Nanobody design against a Rhizobium PepSY domain-containing protein

Target, a PepSY domain-containing protein from an unclassified Rhizobium (possibly a single domain of it): MRILFTAAFASLAFSAWASPFCTKEPESVWLSDAVVRERAVATGNSVEVFKKTKGNCYEVYGRNAKGKRVEIYYHPVTGEIVEEH

Starting binder, a 120-residue nanobody (VHH): QVQLQESGGGLVQAGGSLRLSCAASGSDSNFDLMGWYRQAPGKQRELVAAIRLSGRIYYANSVKGRFTISRDNAANTVYLQMNSLKPEDTAVYYCNVRQVLLAGPVKLYWGQGTQVTVSS

Predicted structure:
Amino acid sequence: MRILFTAAFASLAFSAWASPFCTKEPESVWLSDAVVRERAVATGNSVEVFKKTKGNCYEVYGRNAKGKRVEIYYHPVTGEIVEEH
Amino acid sequence: QVQLQESGGGLVQAGGSLRLSCAASGSDSNFDLMGWYRQAPGKQRELVAAIRLSGRIYYANSVKGRFTISRDNAANTVYLQMNSLKPEDTAVYYCNVRQVLLAGPVKLYWGQGTQVTVSS
């Protein structure tokens, strides 16, 4: 029935279509870009793209030590990995 | 091991002032951010003010012009001078400090909280 479709699949695995949500904290208290970039490098990744997301995360696209592509979302206040692909 | 010692809370009449202090021990003065959060009963914890090692400051809109944050880096201590206090400022106030170590994890430390009660 149309009602199941009106979920527009917002009710299924929402995170599969959007970047994760990280924080409501203002950017004034976020870790600097450099700190998060350095963390990605220190854990064995190259950083090819680095950006802020709509969900208020830092996002890194790059490659791990094996040369495999990685996509990592960091919490901008704590520096913890929220999601990694 | 970082330990936080909060002081300065209490009961005060509306229009009055209090000064909160939070001294951090067990660190080599590596706090890139020190600040204060508060939580009133039935509400979410909110950021009140924060100050970076560089001296850059943030205030929540509800406290601008009334509260002043400062830090003494030699003492690893952050202060919150609270003037023109209102009943709406009644909350438990928590000190928070962030440690960013070279090649190490980011660590956040929280105080146990100090009660501020503003009577009308």
């Amino acid at each position: 029935m149309r009602i199941l479709f009106t979920a527009a699949f917002a009710s299924l695995a929402f995170s599969a279509w959007a970047s994760p949500f990280c924080t409501k904290e203002p950017e004034s208290v976020w870790l600097s870009d450099a700190v998060v970039r350095e963390r990605a490098v220190a854990t064995g990744n190259s950083v090819e793209v680095f950006k802020k997301t709509k969900g208020n995360c830092y996002e890194v696209y790059g490659r791990n030590a094996k040369g495999k592509r990685v996509e990592i979302y960091y919490h901008p206040v704590t520096g913890e990995i929220v999601e990694e692909h | 091991q970082v330990q936080l010692q909060e002081s300065g809370g209490g009961l005060v009449q509306a229009g009055g002032s209090l000064r909160l202090s939070c001294a951090a021990s067990g660190s080599d003065s590596n706090f890139d951010l020190m600040g204060w959060y508060r939580q009133a009963p039935g509400k979410q914890r909110e950021l009140v003010a924060a100050i970076r090692l560089s001296g850059r400051i943030y205030y929540a809109n509800s406290v601008k012009g009334r509260f002043t944050i400062s830090r003494d880096n030699a003492a690893n201590t952050v202060y919150l001078q609270m003037n023109s206090l209102k009943p709406e400022d009644t909350a438990v106030y928590y000190c928070n400090v962030r440690q960013v170590l070279l090649a190490g994890p980011v660590k956040l430390y929280w105080g146990q909280g100090t009660q501020v009660t503003v009577s009308s």

The site centred on target residues E25 to L31, with V35 in a nearby helix and V77 and T78 in a separate loop. In the starting model, binder framework residues Y37 and L47 met target E25, P26 and V29. From CDR1, L33 lay against target V29; from CDR2, R52 and Y58 reached target S28, W30 and P26. CDR3 residues R98, V100, V106 and L108 covered target V29, L31, V35, V77 and T78.

All structures and binding effects here were computed, and none was measured. Residues are numbered sequentially along each chain, without an antibody numbering scheme. Every swap was in the binder, and each mutant was built on and compared with the template, the best design at that point.

1. L102P was predicted to bind better. Neither leucine nor proline at this CDR3 position kept up a contact with the target, so the interface did not explain the gain. Proline restricts the backbone and may have favoured a useful loop shape. This mutant became the template.

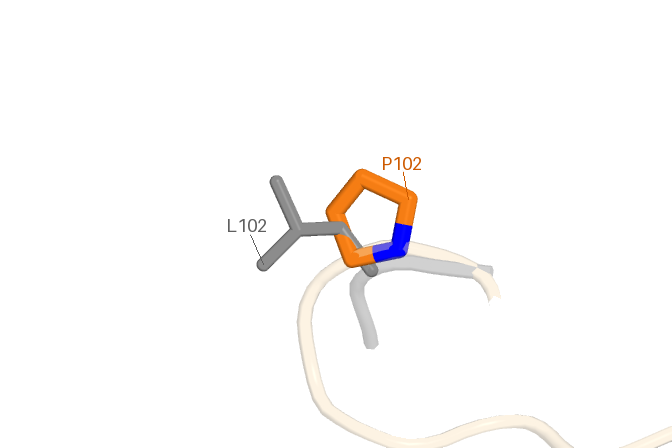
L102P, with no target residue near enough to draw; close-ups show the old side chain in gray, the new one in orange and target residues in blue. These views use one predicted model apiece and draw its polar contacts as dashes; only those that persist from model to model count as bonds in the text.

2. R98H sharply reduced predicted binding. In CDR3, the arginine had hydrogen-bonded to the backbone of target V29 and V77 while resting against target L31. Histidine only grazed V29 and V77, probably being too short to bridge them. The binder shifted, picking up contacts with target S28, T78 and E80 but losing those of its own Y58 with P26, V100 with V35 and L108 with T78. The swap was dropped.

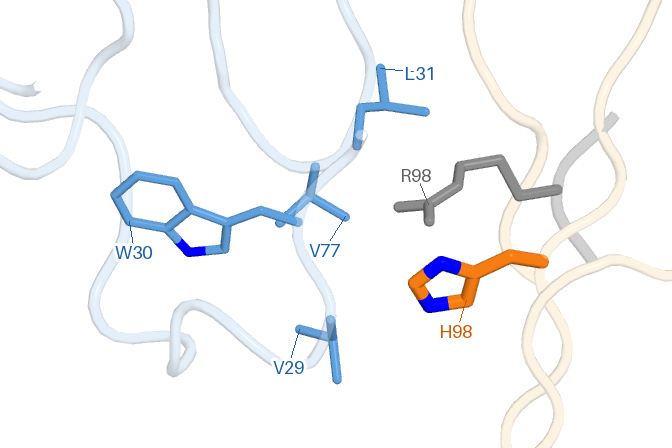
R98H beside target V29, W30, L31 and V77.

3. R98L was also predicted to bind far worse, and was discarded. The model could not place this mutant reliably on the target. Leucine offers hydrocarbon surface, but its side chain cannot donate the hydrogen bonds that arginine had made to the target backbone.

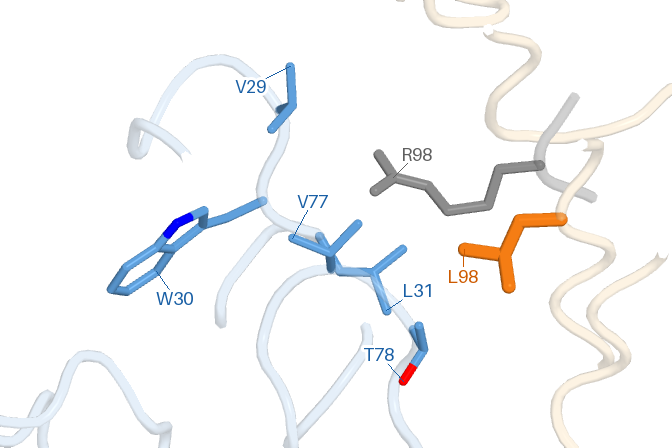
R98L with target V29, W30, L31, V77 and T78.

4. D32Y + V100Y was less likely to bind, by the model. In CDR1, Y32 settled against target L31, which the aspartate had only brushed, and in CDR3, Y100 kept the valine's contact with target V35. However, binder R98 left target L31 and the V77 backbone for a salt bridge with target E25, and binder L108 lost target T78. That rearrangement may have outweighed the added packing, though neither swap could be blamed individually. Neither was kept.

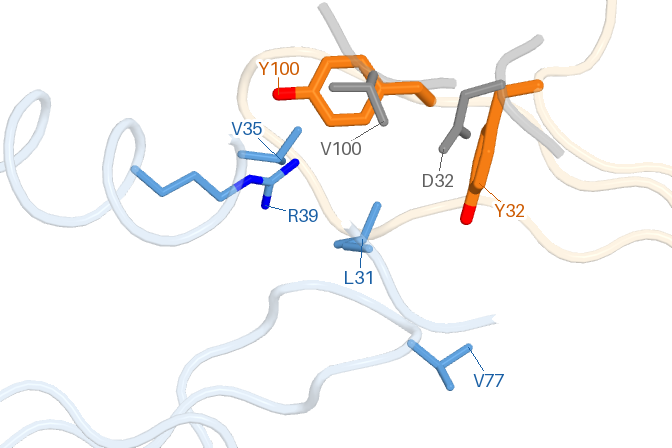
D32Y + V100Y near target L31, V35, R39 and V77.

5. With D32N, predicted affinity fell steeply, and the template stayed as it was. The faint contact with target L31 disappeared, and binder V100 came off target V35. As in mutant 4, binder R98 gave up target L31 and V77 and paired with target E25. Asparagine is close to aspartate in size but uncharged, which suggested that the negative charge at 32 helped to orient R98.

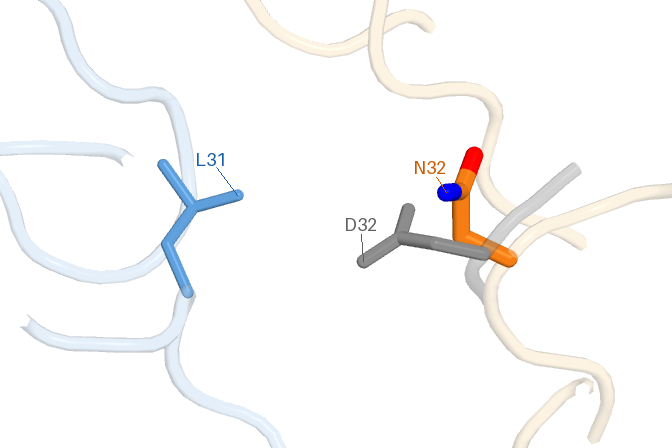
D32N next to target L31.

6. R98F was expected to hurt binding badly and was set aside. No dependable binding arrangement emerged. Phenylalanine is large, but a nonpolar ring presumably could not replace arginine's bonds to the backbone of target V29 and V77.

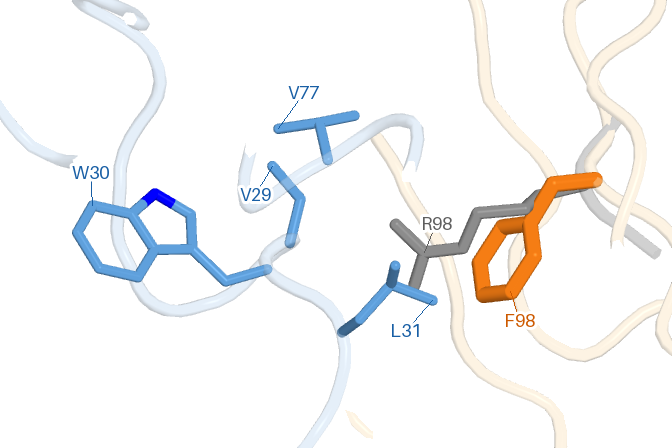
R98F laid onto the template's pose, with target V29, W30, L31 and V77.

7. Y58T + A103G improved predicted binding. In CDR2, the tyrosine had lain against target P26; the smaller threonine instead hydrogen-bonded to target S28 and touched V29. In CDR3, alanine had only skimmed target E38 and A42, whereas glycine made a backbone hydrogen bond to E38, perhaps by letting the loop approach the helix more closely. Either swap or both could have supplied the gain, and both joined L102P in the template.

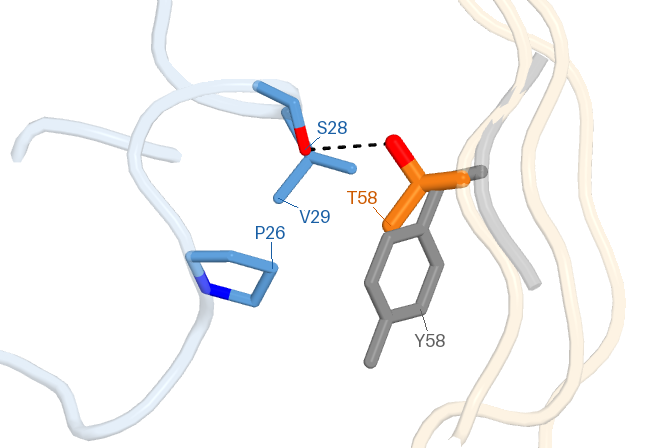
Y58T with target P26, S28 and V29.

8. D32W + R98L was far less likely to bind, by the model, and was not kept. The mutant had no trustworthy placement, so nothing could be said about tryptophan against target L31. R98L alone had already produced a large predicted loss, which left the effect of D32W unknown.

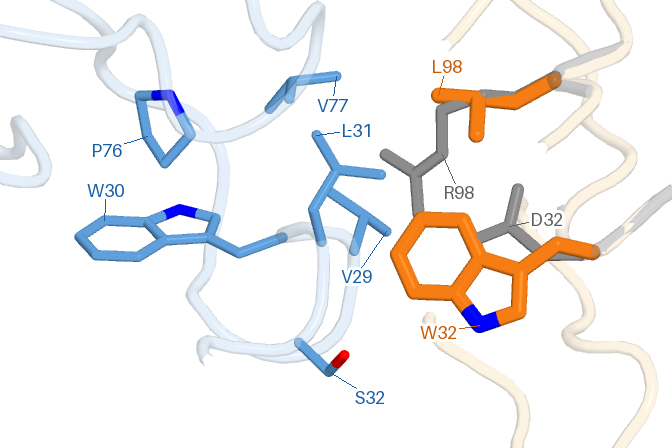
D32W + R98L laid onto the template's pose, with target V29, W30, L31, S32, P76 and V77.

9. For R98L + G104W, predicted binding was greatly reduced, and both swaps were dropped. The CDR3 glycine had been in slight contact with target V35, E38 and R39, where a tryptophan might either fill space or clash. The model gave no reliable complex to decide this, and the loss of R98 could have been sufficient on its own.

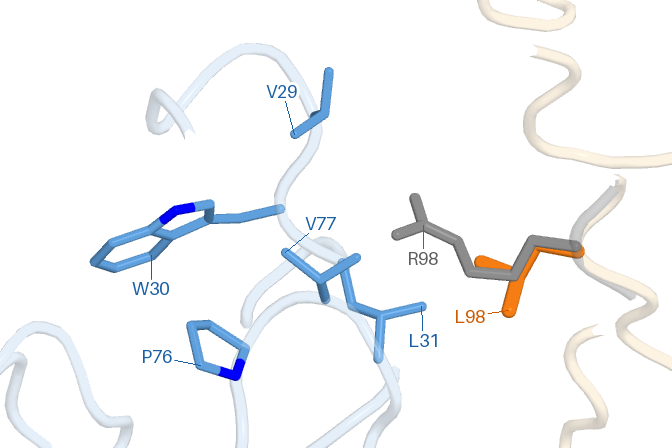
R98L laid onto the template's pose, with target V29, W30, L31, P76 and V77.

10. N30G left predicted binding essentially unchanged. This CDR1 position had no lasting contact with the target as either residue, consistent with a side chain that contributed little. A hydrogen bond appeared elsewhere, between binder Q44 and target K24, without any evident benefit. The template kept N30.

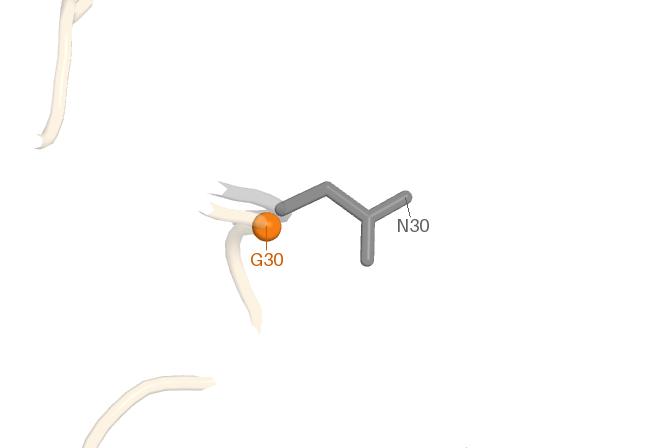
N30G, with no target residue close enough to be shown.

11. R52H was predicted to bind about as well as the template and was not adopted. The CDR2 arginine had hydrogen-bonded to the backbone of target S28 and W30, and histidine did not stay in touch with the target. Binder R56 gained a bond to the S28 backbone, and binder Q44 one to target K24. These may have compensated, or the R52 bonds may simply have been worth little.

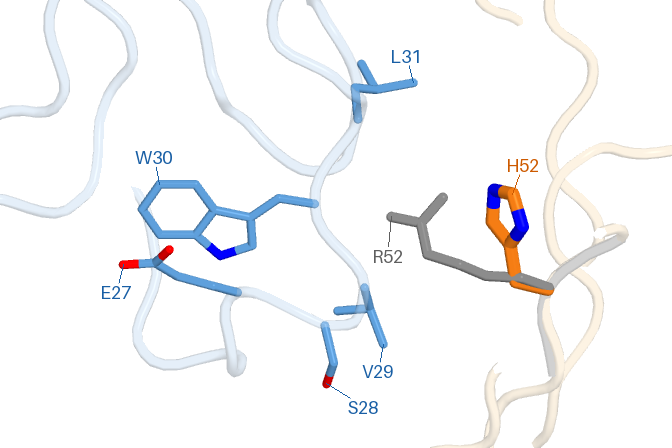
R52H beside target E27, S28, V29, W30 and L31.

12. With R98Y, predicted affinity dropped a long way, and the arginine was retained. The model settled on no credible complex. Tyrosine can donate a hydrogen bond, but its rigid ring and lone hydroxyl were apparently no substitute for a flexible, charged side chain spanning target V29 and V77.

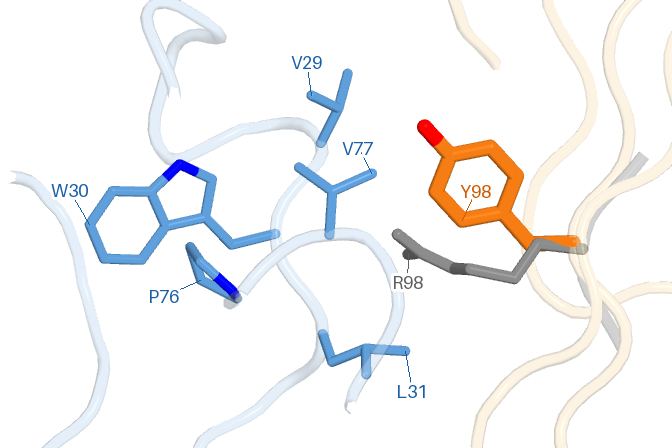
R98Y with target V29, W30, L31, P76 and V77.

13. R98D was predicted to bind much worse and was discarded. The binder took up a different pose, in which D98 formed a salt bridge with target R37. Aspartate is short and accepts hydrogen bonds where arginine donates them, so it was probably unsuited to the backbone of target V29 and V77. The new ion pair did not make up for the original arrangement.

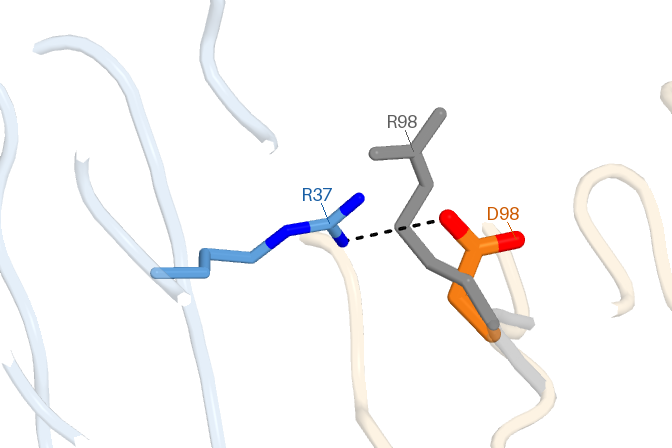
R98D with target R37, the old binder laid onto the new pose.

14. R98F, this time on the template carrying Y58T + A103G, was again expected to hurt severely. As in mutant 6, its position on the target was uncertain. The contacts gained at target S28 and E38 were evidently not enough to make R98 dispensable, and the swap was dropped.

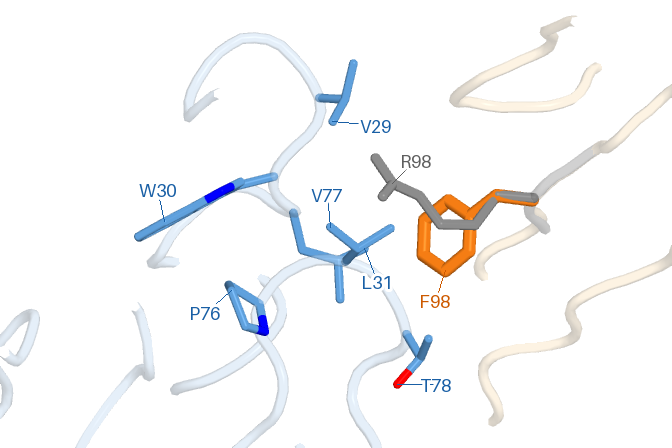
R98F laid onto the template's pose, with target V29, W30, L31, P76, V77 and T78.

15. G103L + L108I, both in CDR3, reduced predicted binding. Position 103 lost its backbone hydrogen bond to target E38, and the leucine made only glancing contact with target R39, A42 and T43. L108 had sat against target T78, while isoleucine, which branches nearer the backbone, merely skimmed V77 and T78. Binder L101 gained a backbone bond to target R39. Either loosened contact could have caused the loss, and neither swap was kept.

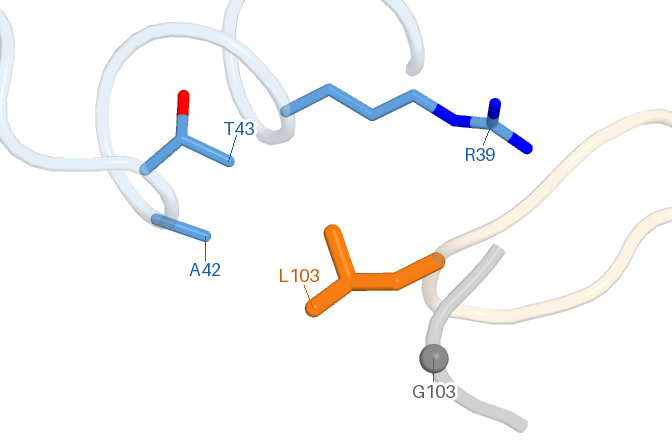
G103L with target R39, A42 and T43, the old binder laid onto the new pose.

16. P105I raised predicted affinity. The CDR3 proline had rested against target R39, and isoleucine touched it only lightly, so direct contacts did not account for the result. Removing the proline ring may have let the loop sit more comfortably along the helix. P105I was added to the template.

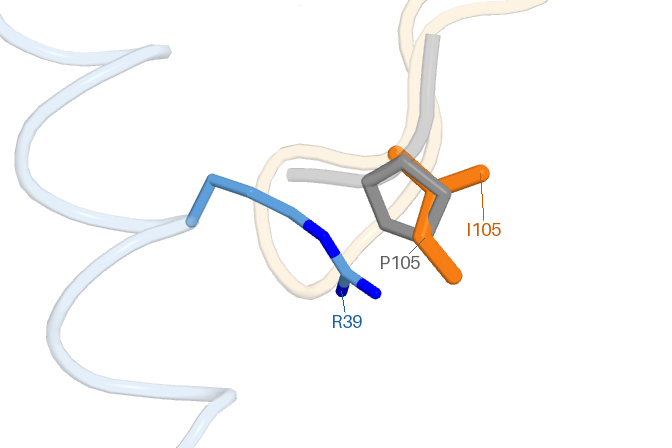
P105I next to target R39.

17. R52N + P102R made no appreciable difference to predicted binding and was not carried forward. Asparagine lost R52's bonds to the backbone of target S28 and W30. Arginine at 102 only brushed target E38, as proline had, and formed no salt bridge despite the opposite charges. Together with mutant 11, this suggested that R52 was replaceable, although the paired swaps could have offset each other.

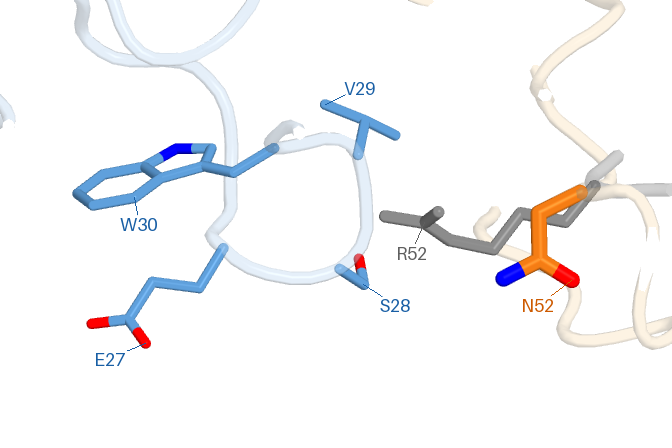
R52N near target E27, S28, V29 and W30.

18. With R56V, predicted binding was about the same. The CDR2 arginine had leaned on target S28, and the shorter valine no longer held a contact. That touch at the edge of the site seemed to add little. The template kept R56.

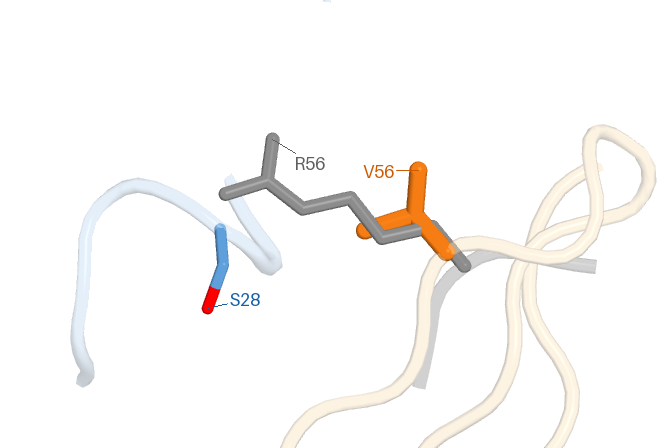
R56V beside target S28.

19. L33A + G103E was about as likely to bind as the template, by the model. Alanine in CDR1 lost the contact with target V29, which binder L47 picked up, and binder T58 stopped packing against target S28. E103 kept the glycine's backbone hydrogen bonds to target E38 and R39 and added contact with A42, so those bonds did not require glycine. Gains and losses may have cancelled, and neither swap was kept.

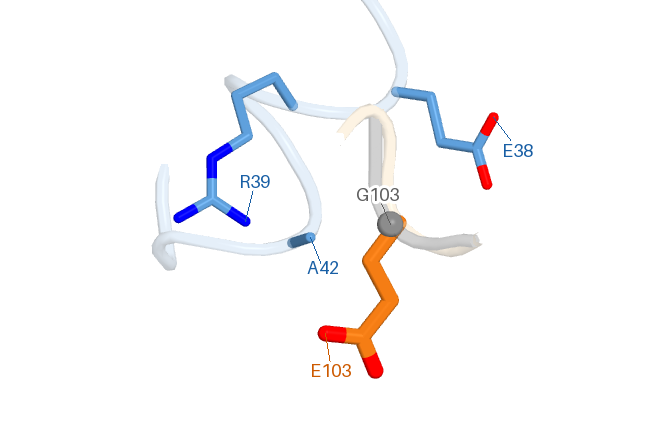
G103E with target E38, R39 and A42.

The best design overall was mutant 16, carrying Y58T + L102P + A103G + P105I. It was predicted to bind far better than the starting nanobody, and its interface was modelled with confidence.

Final sequence: QVQLQESGGGLVQAGGSLRLSCAASGSDSNFDLMGWYRQAPGKQRELVAAIRLSGRITYANSVKGRFTISRDNAANTVYLQMNSLKPEDTAVYYCNVRQVLPGGIVKLYWGQGTQVTVSS

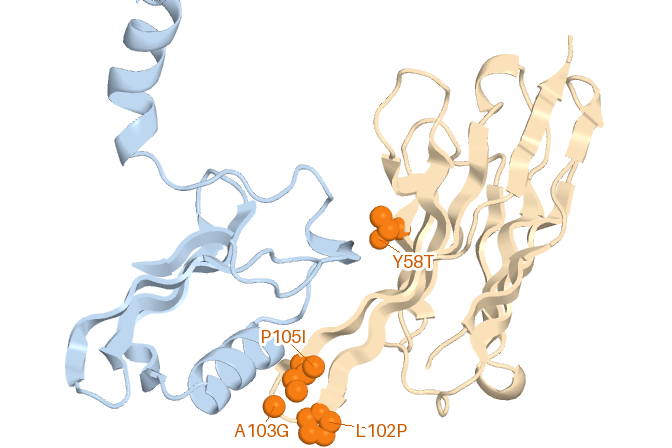
The whole final complex, with the target in pale blue, the binder in pale orange and the side chains that differ from the start as orange spheres.

Above all, the predictions favoured arginine at binder position 98: a long, charged donor that bonded to the backbone of target V29 and V77 and lay against L31. They also favoured aspartate at 32, possibly for keeping that arginine in place. Around this centre, binder L33, L47, V100, V106 and L108 made nonpolar contacts with target V29, P26, V35, L31 and T78, and Y37 hydrogen-bonded to target E25. None of these surrounding residues was varied alone, so their individual worth was not established.

At the edges, the predictions favoured a small hydroxyl side chain at 58, facing target S28, together with a backbone at 103 able to hydrogen-bond to target E38 and R39, as it did with glycine or glutamate. Proline at 102 and isoleucine at 105 were each predicted to help, perhaps through loop shape. Binder positions 30, 52 and 56 tolerated the swaps tried. The changes to avoid, by the model, were replacing R98 with an aromatic, aliphatic or acidic residue, removing the charge at 32, and combining leucine at 103 with isoleucine at 108.